Designing a nanobody against a RelE/StbE family toxin

A phenylalanine juts from a helix of the target, with charged residues on one side and a hydrophobic patch on the other. The target is a type II toxin-antitoxin mRNA interferase of the RelE/StbE family, from Pseudobdellovibrionaceae. All structures and outcomes here come from a computer model's assessment of the interface, and none is measured.

Target sequence: MWDVFEKKSAVKNIDKLPPSILEKYEFWKSVVQVSGTEGLKAFSGFKDHALKGEWKGFRSSYLNDAFRVIYQIERNEVRIFVIDVNHHDYRRK

Starting nanobody: QVQLVESGGGLVQAGGSLRLSCAASGNIDNIKMMGWYRQTPGSQRELVATIFGSNLDNAGNTNYVDSVKGRFTISGDNAKNTVYLQMSSLKPEDTAVYYCNLLKRIPGSPKNEAYWGQGTQVTVSS

Backbone model:
């Protein structure tokens, strides 16, 4: 089993998600908790991939055309950083 | 505090059908999701199908792993707190132990509380 950790800022975003997106996010978490990111390969709609540049070391999965999960893997823990629209707000400070 | 009782597994010929059942009891408030996972020896447990929330009667709130789409259907009965997995067009690669899963939200936590059934064996012979 993998642990999923949601950063404080991500928790606020999760609380505001439309119901259908929240359901998809919970599905995504269920896959990751049991099978890690390897499990995401069995669900092509997630289009899970590594990020580049400023976000090197992070990964992104699609929840739908507009919403992304941005996350990082540390040991056996998945750390959720951002759940937001596909927009320039991905930038780190 | 949650118990899951699975049934319906067995031996079936390729191309055949089986229906799995999972009845939930105990403290089942705040259910986020129920679903089915499967596992073969030496492999990680894999998610098969999910149905969200207390709306177990509505198949529109479902998700499936790519390999079972069009062949398996998850459904539920809210009155019985039971989910079903109708498996059709079974293939030898569907052979596994099938586990029922129930997730509850833990308020104020990033983690869900997970409950598992004992597993039921499905064996598909060629």
């Amino acid at each position: 089993m993998w642990d999923v950790f949601e950063k404080k800022s991500a928790v606020k975003n999760i609380d505001k998600l439309p119901p259908s997106i929240l359901e998809k996010y919970e599905f995504w978490k269920s896959v990751v908790q049991v099978s890690g990111t390897e499990g995401l390969k069995a669900f092509s709609g997630f289009k899970d991939h590594a990020l580049k540049g400023e976000w090197k070391g992070f990964r992104s999965s699609y929840l739908n055309d507009a919403f992304r999960v941005i996350y990082q893997i540390e040991r056996n823990e998945v750390r959720i950083f951002v759940i937001d629209v596909n927009h320039h707000d991905y930038r780190r400070k | 505090q949650v118990q899951l009782v699975e049934s319906g597994g067995g031996l079936v010929q390729a191309g055949g059908s089986l229906r799995l059942s999972c009845a939930a009891s105990g403290n089942i408030d705040n259910i986020k999701m129920m679903g089915w996972y499967r596992q073969t020896p030496g492999s990680q447990r894999e998610l098969v199908a999910t149905i969200f929330g207390s709306n177990l009667d509505n198949a529109g709130n479902t998700n499936y792993v790519d390999s079972v789409k069009g062949r398996f259907t998850i459904s539920g009965d809210n009155a019985k707190n039971t989910v079903y997995l109708q498996m059709s067009s079974l293939k030898p690669e569907d052979t596994a132990v099938y586990y029922c899963n129930l997730l509850k939200r833990i308020p104020g936590s990033p983690k869900n509380e997970a409950y598992w059934g004992q597993g039921t064996q499905v064996t598909v012979s060629s």

Numbering runs sequentially along each chain, with no antibody scheme. The phenylalanine is target Phe27, initially met by binder Leu47, Thr50 and Asn63. Each round mutates the parent, meaning the best binder so far.

Round 1. Asn112Arg replaces a CDR3 residue that hydrogen-bonds to target Glu26. The variant scores above the parent and takes its place. Arg112 forms a salt bridge with Glu26, and that charge pairing probably outweighs the repulsion from nearby target Lys29.

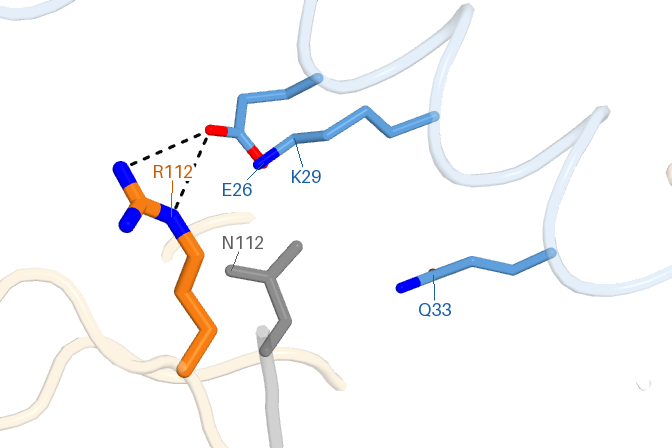
Asn112Arg beside target Glu26, Lys29 and Gln33, with the old side chain gray, the new one orange and target residues blue. Only one of the repeated predictions is pictured each time, with dashes for its possible hydrogen bonds; the text counts only contacts that most of the models share.

Round 2. Thr50His alters a CDR2 residue resting against target Phe27. By the model, this variant is far less likely to bind. No reliable pose emerges, so we can only suppose that the larger, polar ring fits poorly here.

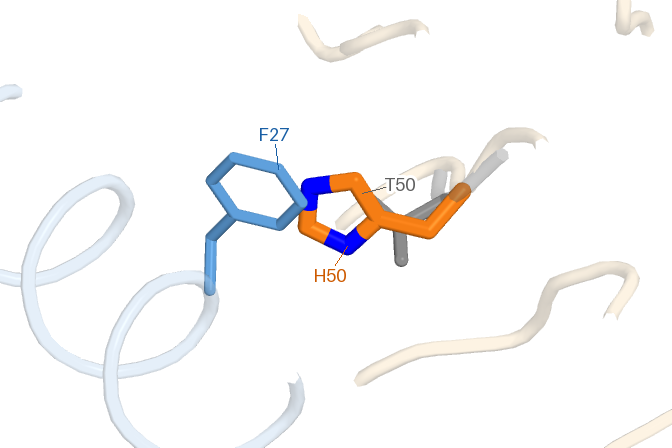
Thr50His with target Phe27.

Round 3. Leu103Val shortens a CDR3 side chain that just grazes target Ser30. The variant scores level with the parent, which stays. Val103 has no consistent target contact, suggesting that the original touch contributes little.

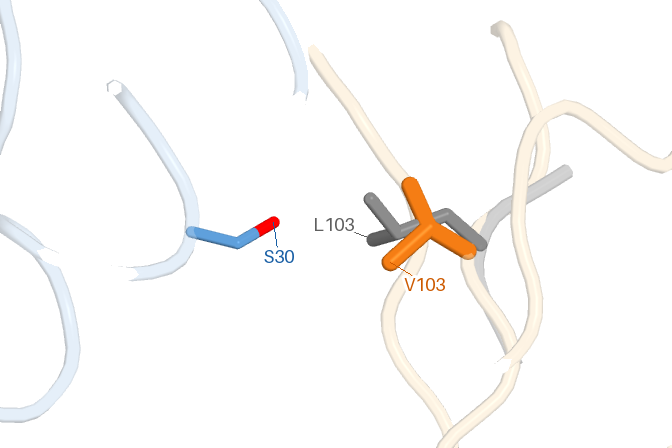
Leu103Val with target Ser30.

Round 4. Phe52His swaps the CDR2 ring that lies against target Glu23 and Glu26. It scores below the parent. The model cannot place the complex with confidence; perhaps histidine covers the glutamates' carbon stems less well than a hydrophobic side chain.

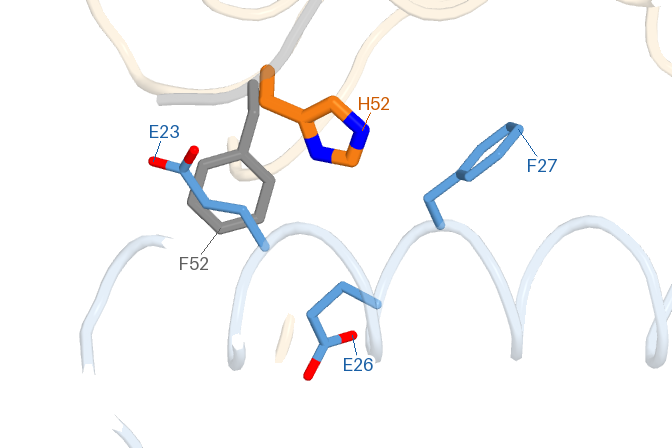
Phe52His with target Glu23, Glu26 and Phe27.

Round 5. Leu103Phe and Arg112Thr together replace the light contact with target Ser30 and the salt bridge to target Glu26. The pair is less likely to bind, by the model. Phe103 packs against target Ser30 and Gln33, and Thr112 hydrogen-bonds to Gln33, while binder Leu47 and Thr50 lose contacts. The missing bridge is a plausible cause, though the two effects cannot be separated.

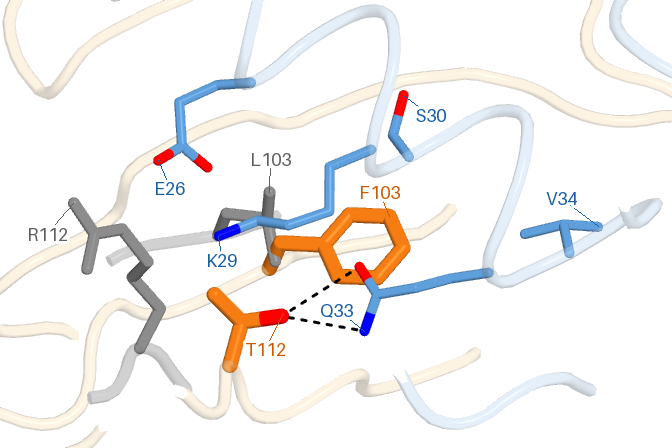
Arg112Thr and Leu103Phe with target Glu26, Lys29, Ser30, Gln33 and Val34.

Round 6. Phe52Ile and Leu103Ile change the ring on target Glu23 and Glu26 and the residue brushing target Ser30. The score is essentially unchanged, and neither is kept. Ile52 contacts target Glu23 and Phe27, Ile103 still brushes Ser30, and binder Tyr37 and Asn61 gain hydrogen bonds. Position 52 may need hydrophobic bulk more than an aromatic ring.

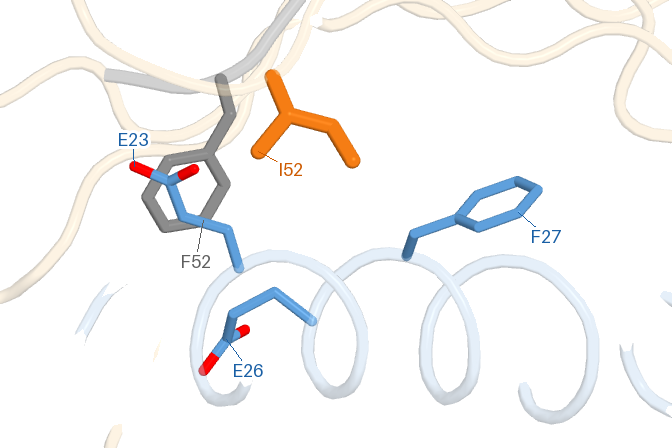
Phe52Ile with target Glu23, Glu26 and Phe27.

Round 7. Phe52Glu and Arg112Glu replace two neighbors of target Glu26, one packing against it and one pairing with its charge. The variant scores far below the parent. There is no trustworthy pose, but adding two acids opposite target Glu23 and Glu26 would be expected to cause repulsion.

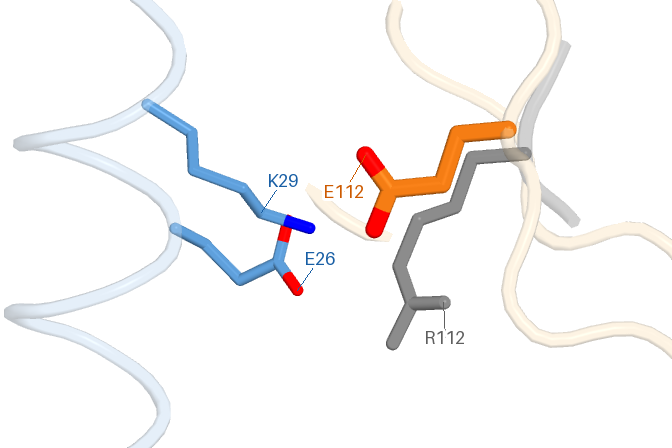
Arg112Glu, laid onto the earlier design's pose, with target Glu26 and Lys29.

Round 8. Pro110Phe changes a CDR3 residue that has no stable target contact in the parent. The model rates the variant more likely to bind, and it becomes the parent. Phe110 reaches target Ile14, Asp15 and Leu22. Covering this largely hydrophobic surface probably explains the gain, which comes despite binder Arg45 leaving target Val34.

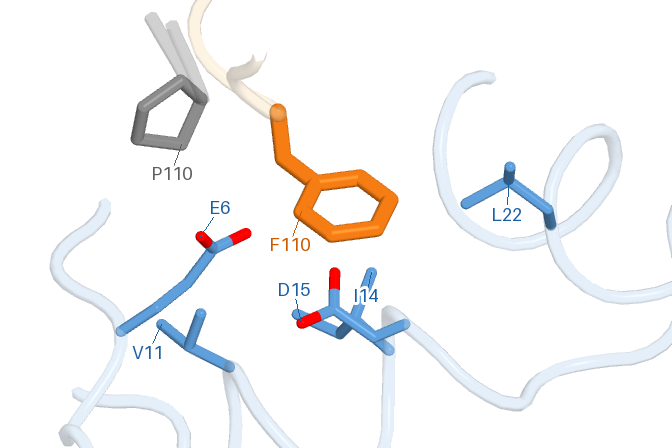
Pro110Phe with target Glu6, Val11, Ile14, Asp15 and Leu22.

Round 9. Thr50Val exchanges a hydroxyl for a methyl in the side chain touching target Phe27. The score falls far below the parent's. Val50 still touches Phe27, but binder Lys32 loses its salt bridge to target Glu26, Phe52 leaves that glutamate, and Leu47 leaves target Ser30. These indirect losses may matter more than the local chemistry.

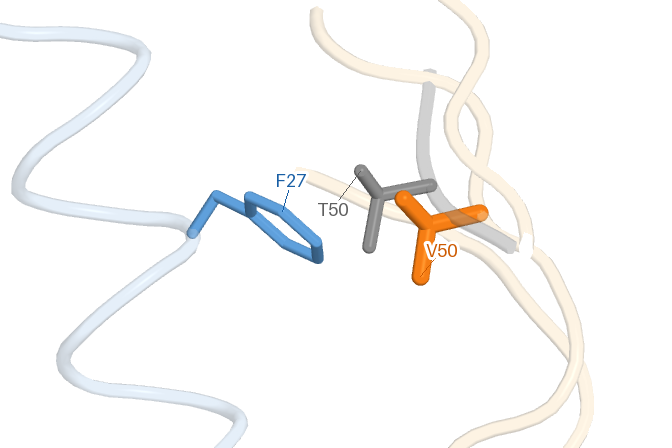
Thr50Val with target Phe27.

Round 10. Arg112Asn restores the starting residue. In this parent, the arginine pairs with target Glu26, packs against Lys29, and hydrogen-bonds to Ser30, Gln33 and the Glu26 backbone. The reversion is much less likely to bind, by the model. Asn112 only skims Glu26, apparently lacking the reach and charge to sustain that network.

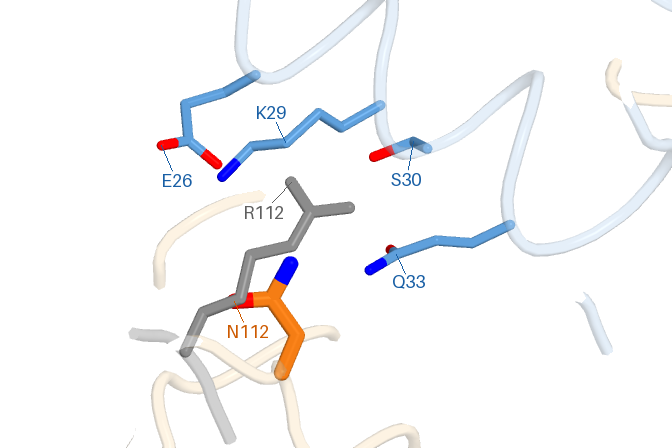
Arg112Asn with target Glu26, Lys29, Ser30 and Gln33.

Round 11. Leu103Gly and Phe110Trp alter the slight contact with target Ser30 and the ring on target Ile14, Asp15 and Leu22. Together they score well below the parent, a large drop. Gly103 makes no lasting contact, Trp110 shifts to target Phe5 and Glu6, and binder Lys32 loses its bridge, although Arg105 gains one with target Asp15. Tryptophan may be too large, or glycine may loosen the loop.

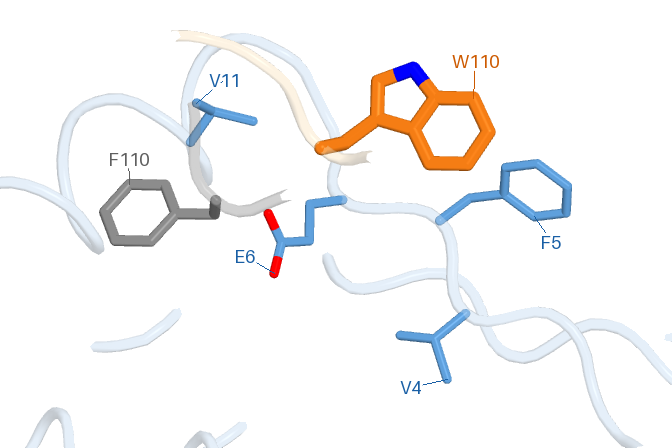
Phe110Trp, with the old binder laid onto the new pose, near target Val4, Phe5, Glu6 and Val11.

Round 12. Phe110Leu changes that same ring on target Ile14, Asp15 and Leu22, while Ala114Asp changes a CDR3 residue with no regular target contact. This pair scores above the parent, and both carry forward. Leu110 nestles against target Val11 and Ile14, Asp114 grazes target Gln33, and binder Gln44 gains a hydrogen bond to target Trp2. Leucine plausibly suits these aliphatic partners, but neither mutation can be credited alone.

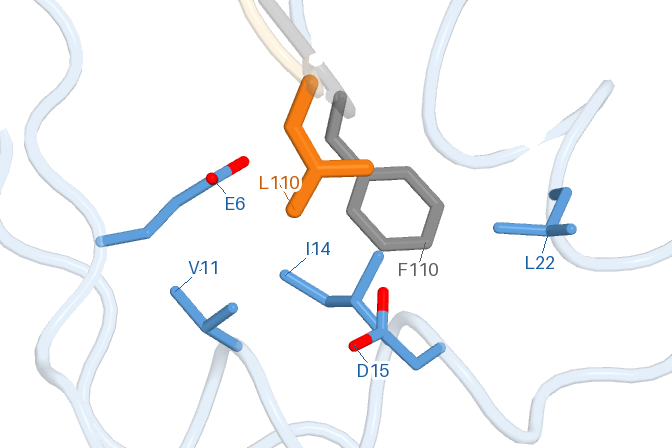
Phe110Leu with target Glu6, Val11, Ile14, Asp15 and Leu22.

Round 13. Asn55Tyr enlarges a CDR2 residue that makes no persistent contact. By the model, binding is about as likely as before, and the parent stands. Tyr55 just reaches target Glu23, and the bond between binder Gln44 and target Trp2 disappears. This position seems peripheral.

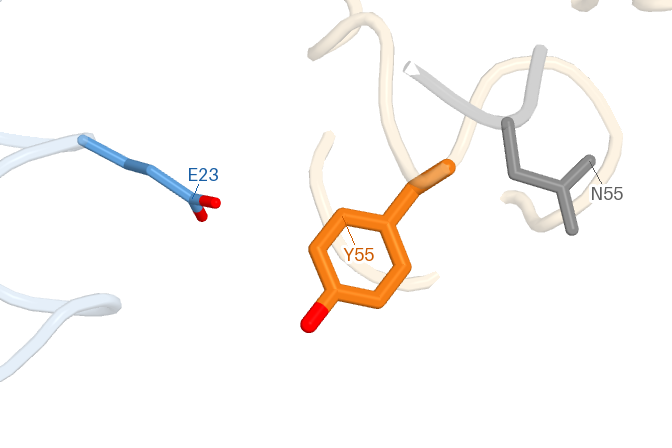
Asn55Tyr, with the old binder laid onto the new pose, near target Glu23.

Round 14. Thr50Tyr and Leu110Trp enlarge the residue now only brushing target Phe27 and the one on target Val11 and Ile14. The variant lands far below the parent in score. Tyr50 packs against Phe27, but Trp110 leaves the hydrophobic patch and barely reaches target Glu6. Binder Lys32, Gln44 and Asn61 lose polar contacts. Either bulky ring could be disturbing the fit.

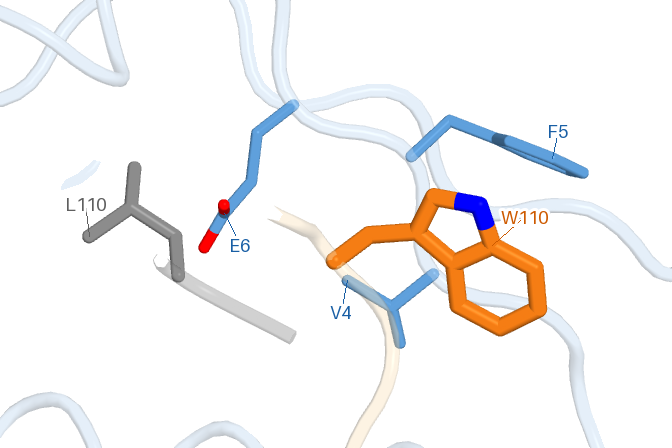
Leu110Trp, with the old binder laid onto the new pose, near target Val4, Phe5 and Glu6.

Round 15. Lys32Asp reverses a CDR1 charge paired with target Glu26, and Phe52Tyr adds a hydroxyl to the ring on target Glu23 and Glu26. The model finds binding far less likely. Tyr52 keeps both contacts, whereas Asp32 has no steady partner and binder Arg105 pairs with Glu26 instead. The charge reversal is the likelier cause, though it is not tested alone.

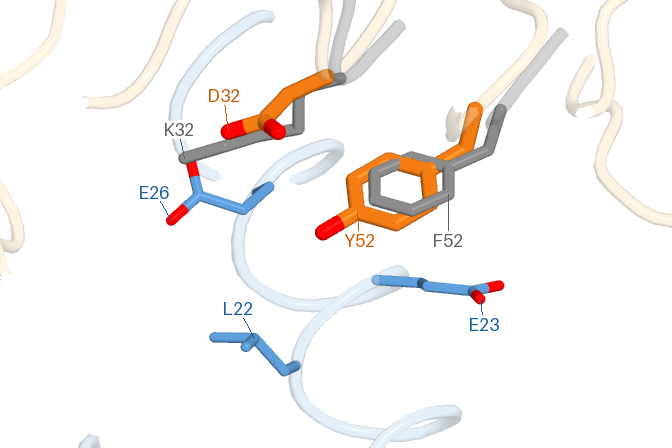
Phe52Tyr and Lys32Asp with target Leu22, Glu23 and Glu26.

Round 16. Thr50Val returns, in a parent whose threonine only lightly touches target Phe27. The variant scores about even with the parent and is not adopted. Val50 packs against Phe27, and binder Gln44 loses its bond to target Trp2, but the contacts lost in round 9 are spared. The effect of valine here appears to depend on the rest of the binder.

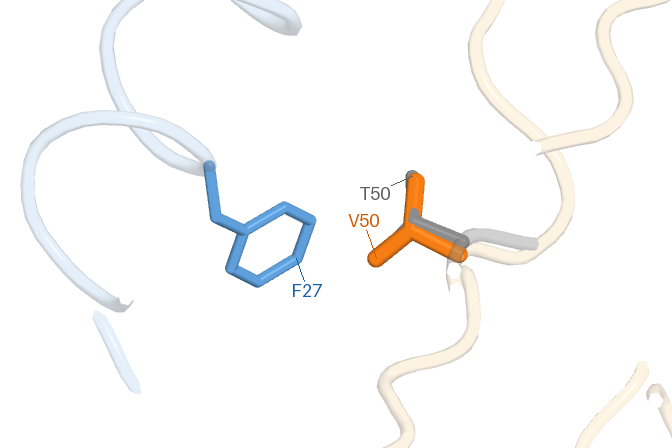
Thr50Val with target Phe27.

Round 17. Arg112Lys keeps the positive charge of the residue that engages target Glu26, Lys29, Ser30 and Gln33. It scores far below the parent. Lys112 retains only the unfavorable proximity to Lys29, and binder Lys32 also loses its bridge to Glu26. Charge alone seems insufficient, probably because arginine's guanidinium group can donate hydrogen bonds in several directions.

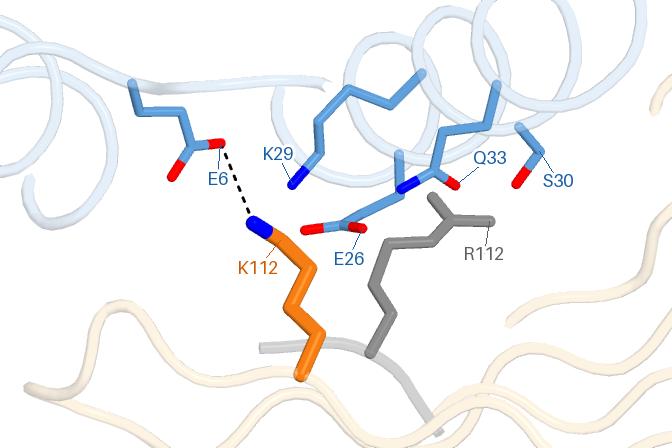
Arg112Lys with target Glu6, Glu26, Lys29, Ser30 and Gln33.

The best design is the one from round 12, carrying Pro110Leu, Asn112Arg and Ala114Asp relative to the start. It scores far above the starting nanobody, with a moderately confident predicted interface.

Final nanobody: QVQLVESGGGLVQAGGSLRLSCAASGNIDNIKMMGWYRQTPGSQRELVATIFGSNLDNAGNTNYVDSVKGRFTISGDNAKNTVYLQMSSLKPEDTAVYYCNLLKRIPGSLKREDYWGQGTQVTVSS

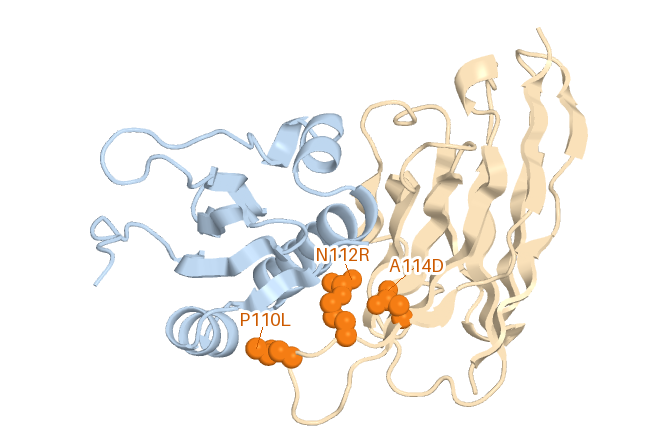
The final complex, with the target pale blue, the binder pale orange and side chains that differ from the start as orange spheres.

The predictions favor a binder that meets target Glu26 with positive charge, from Lys32 and especially from arginine at 112, which also bonds to target Ser30 and Gln33. They favor leucine or phenylalanine at binder position 110, against the hydrophobic surface around target Ile14. Binder position 52 suits a hydrophobic side chain, and position 50 a small one, with threonine the safest choice.

The framework supplies much of the remaining interface, though it is never varied here. Binder Leu47 and Val65 cover the patch around target Phe27 and Phe43, Tyr37 and Trp116 meet target Val34, and Asp66 hydrogen-bonds to target Ala42 and Ser44. Binder positions 55 and 103 offer little predicted gain. The model argues against acids facing target Glu26, any tested replacement for binder Arg112, and histidine at 50 or 52. Tryptophan at 110 also looks best avoided, although it appears only alongside other mutations.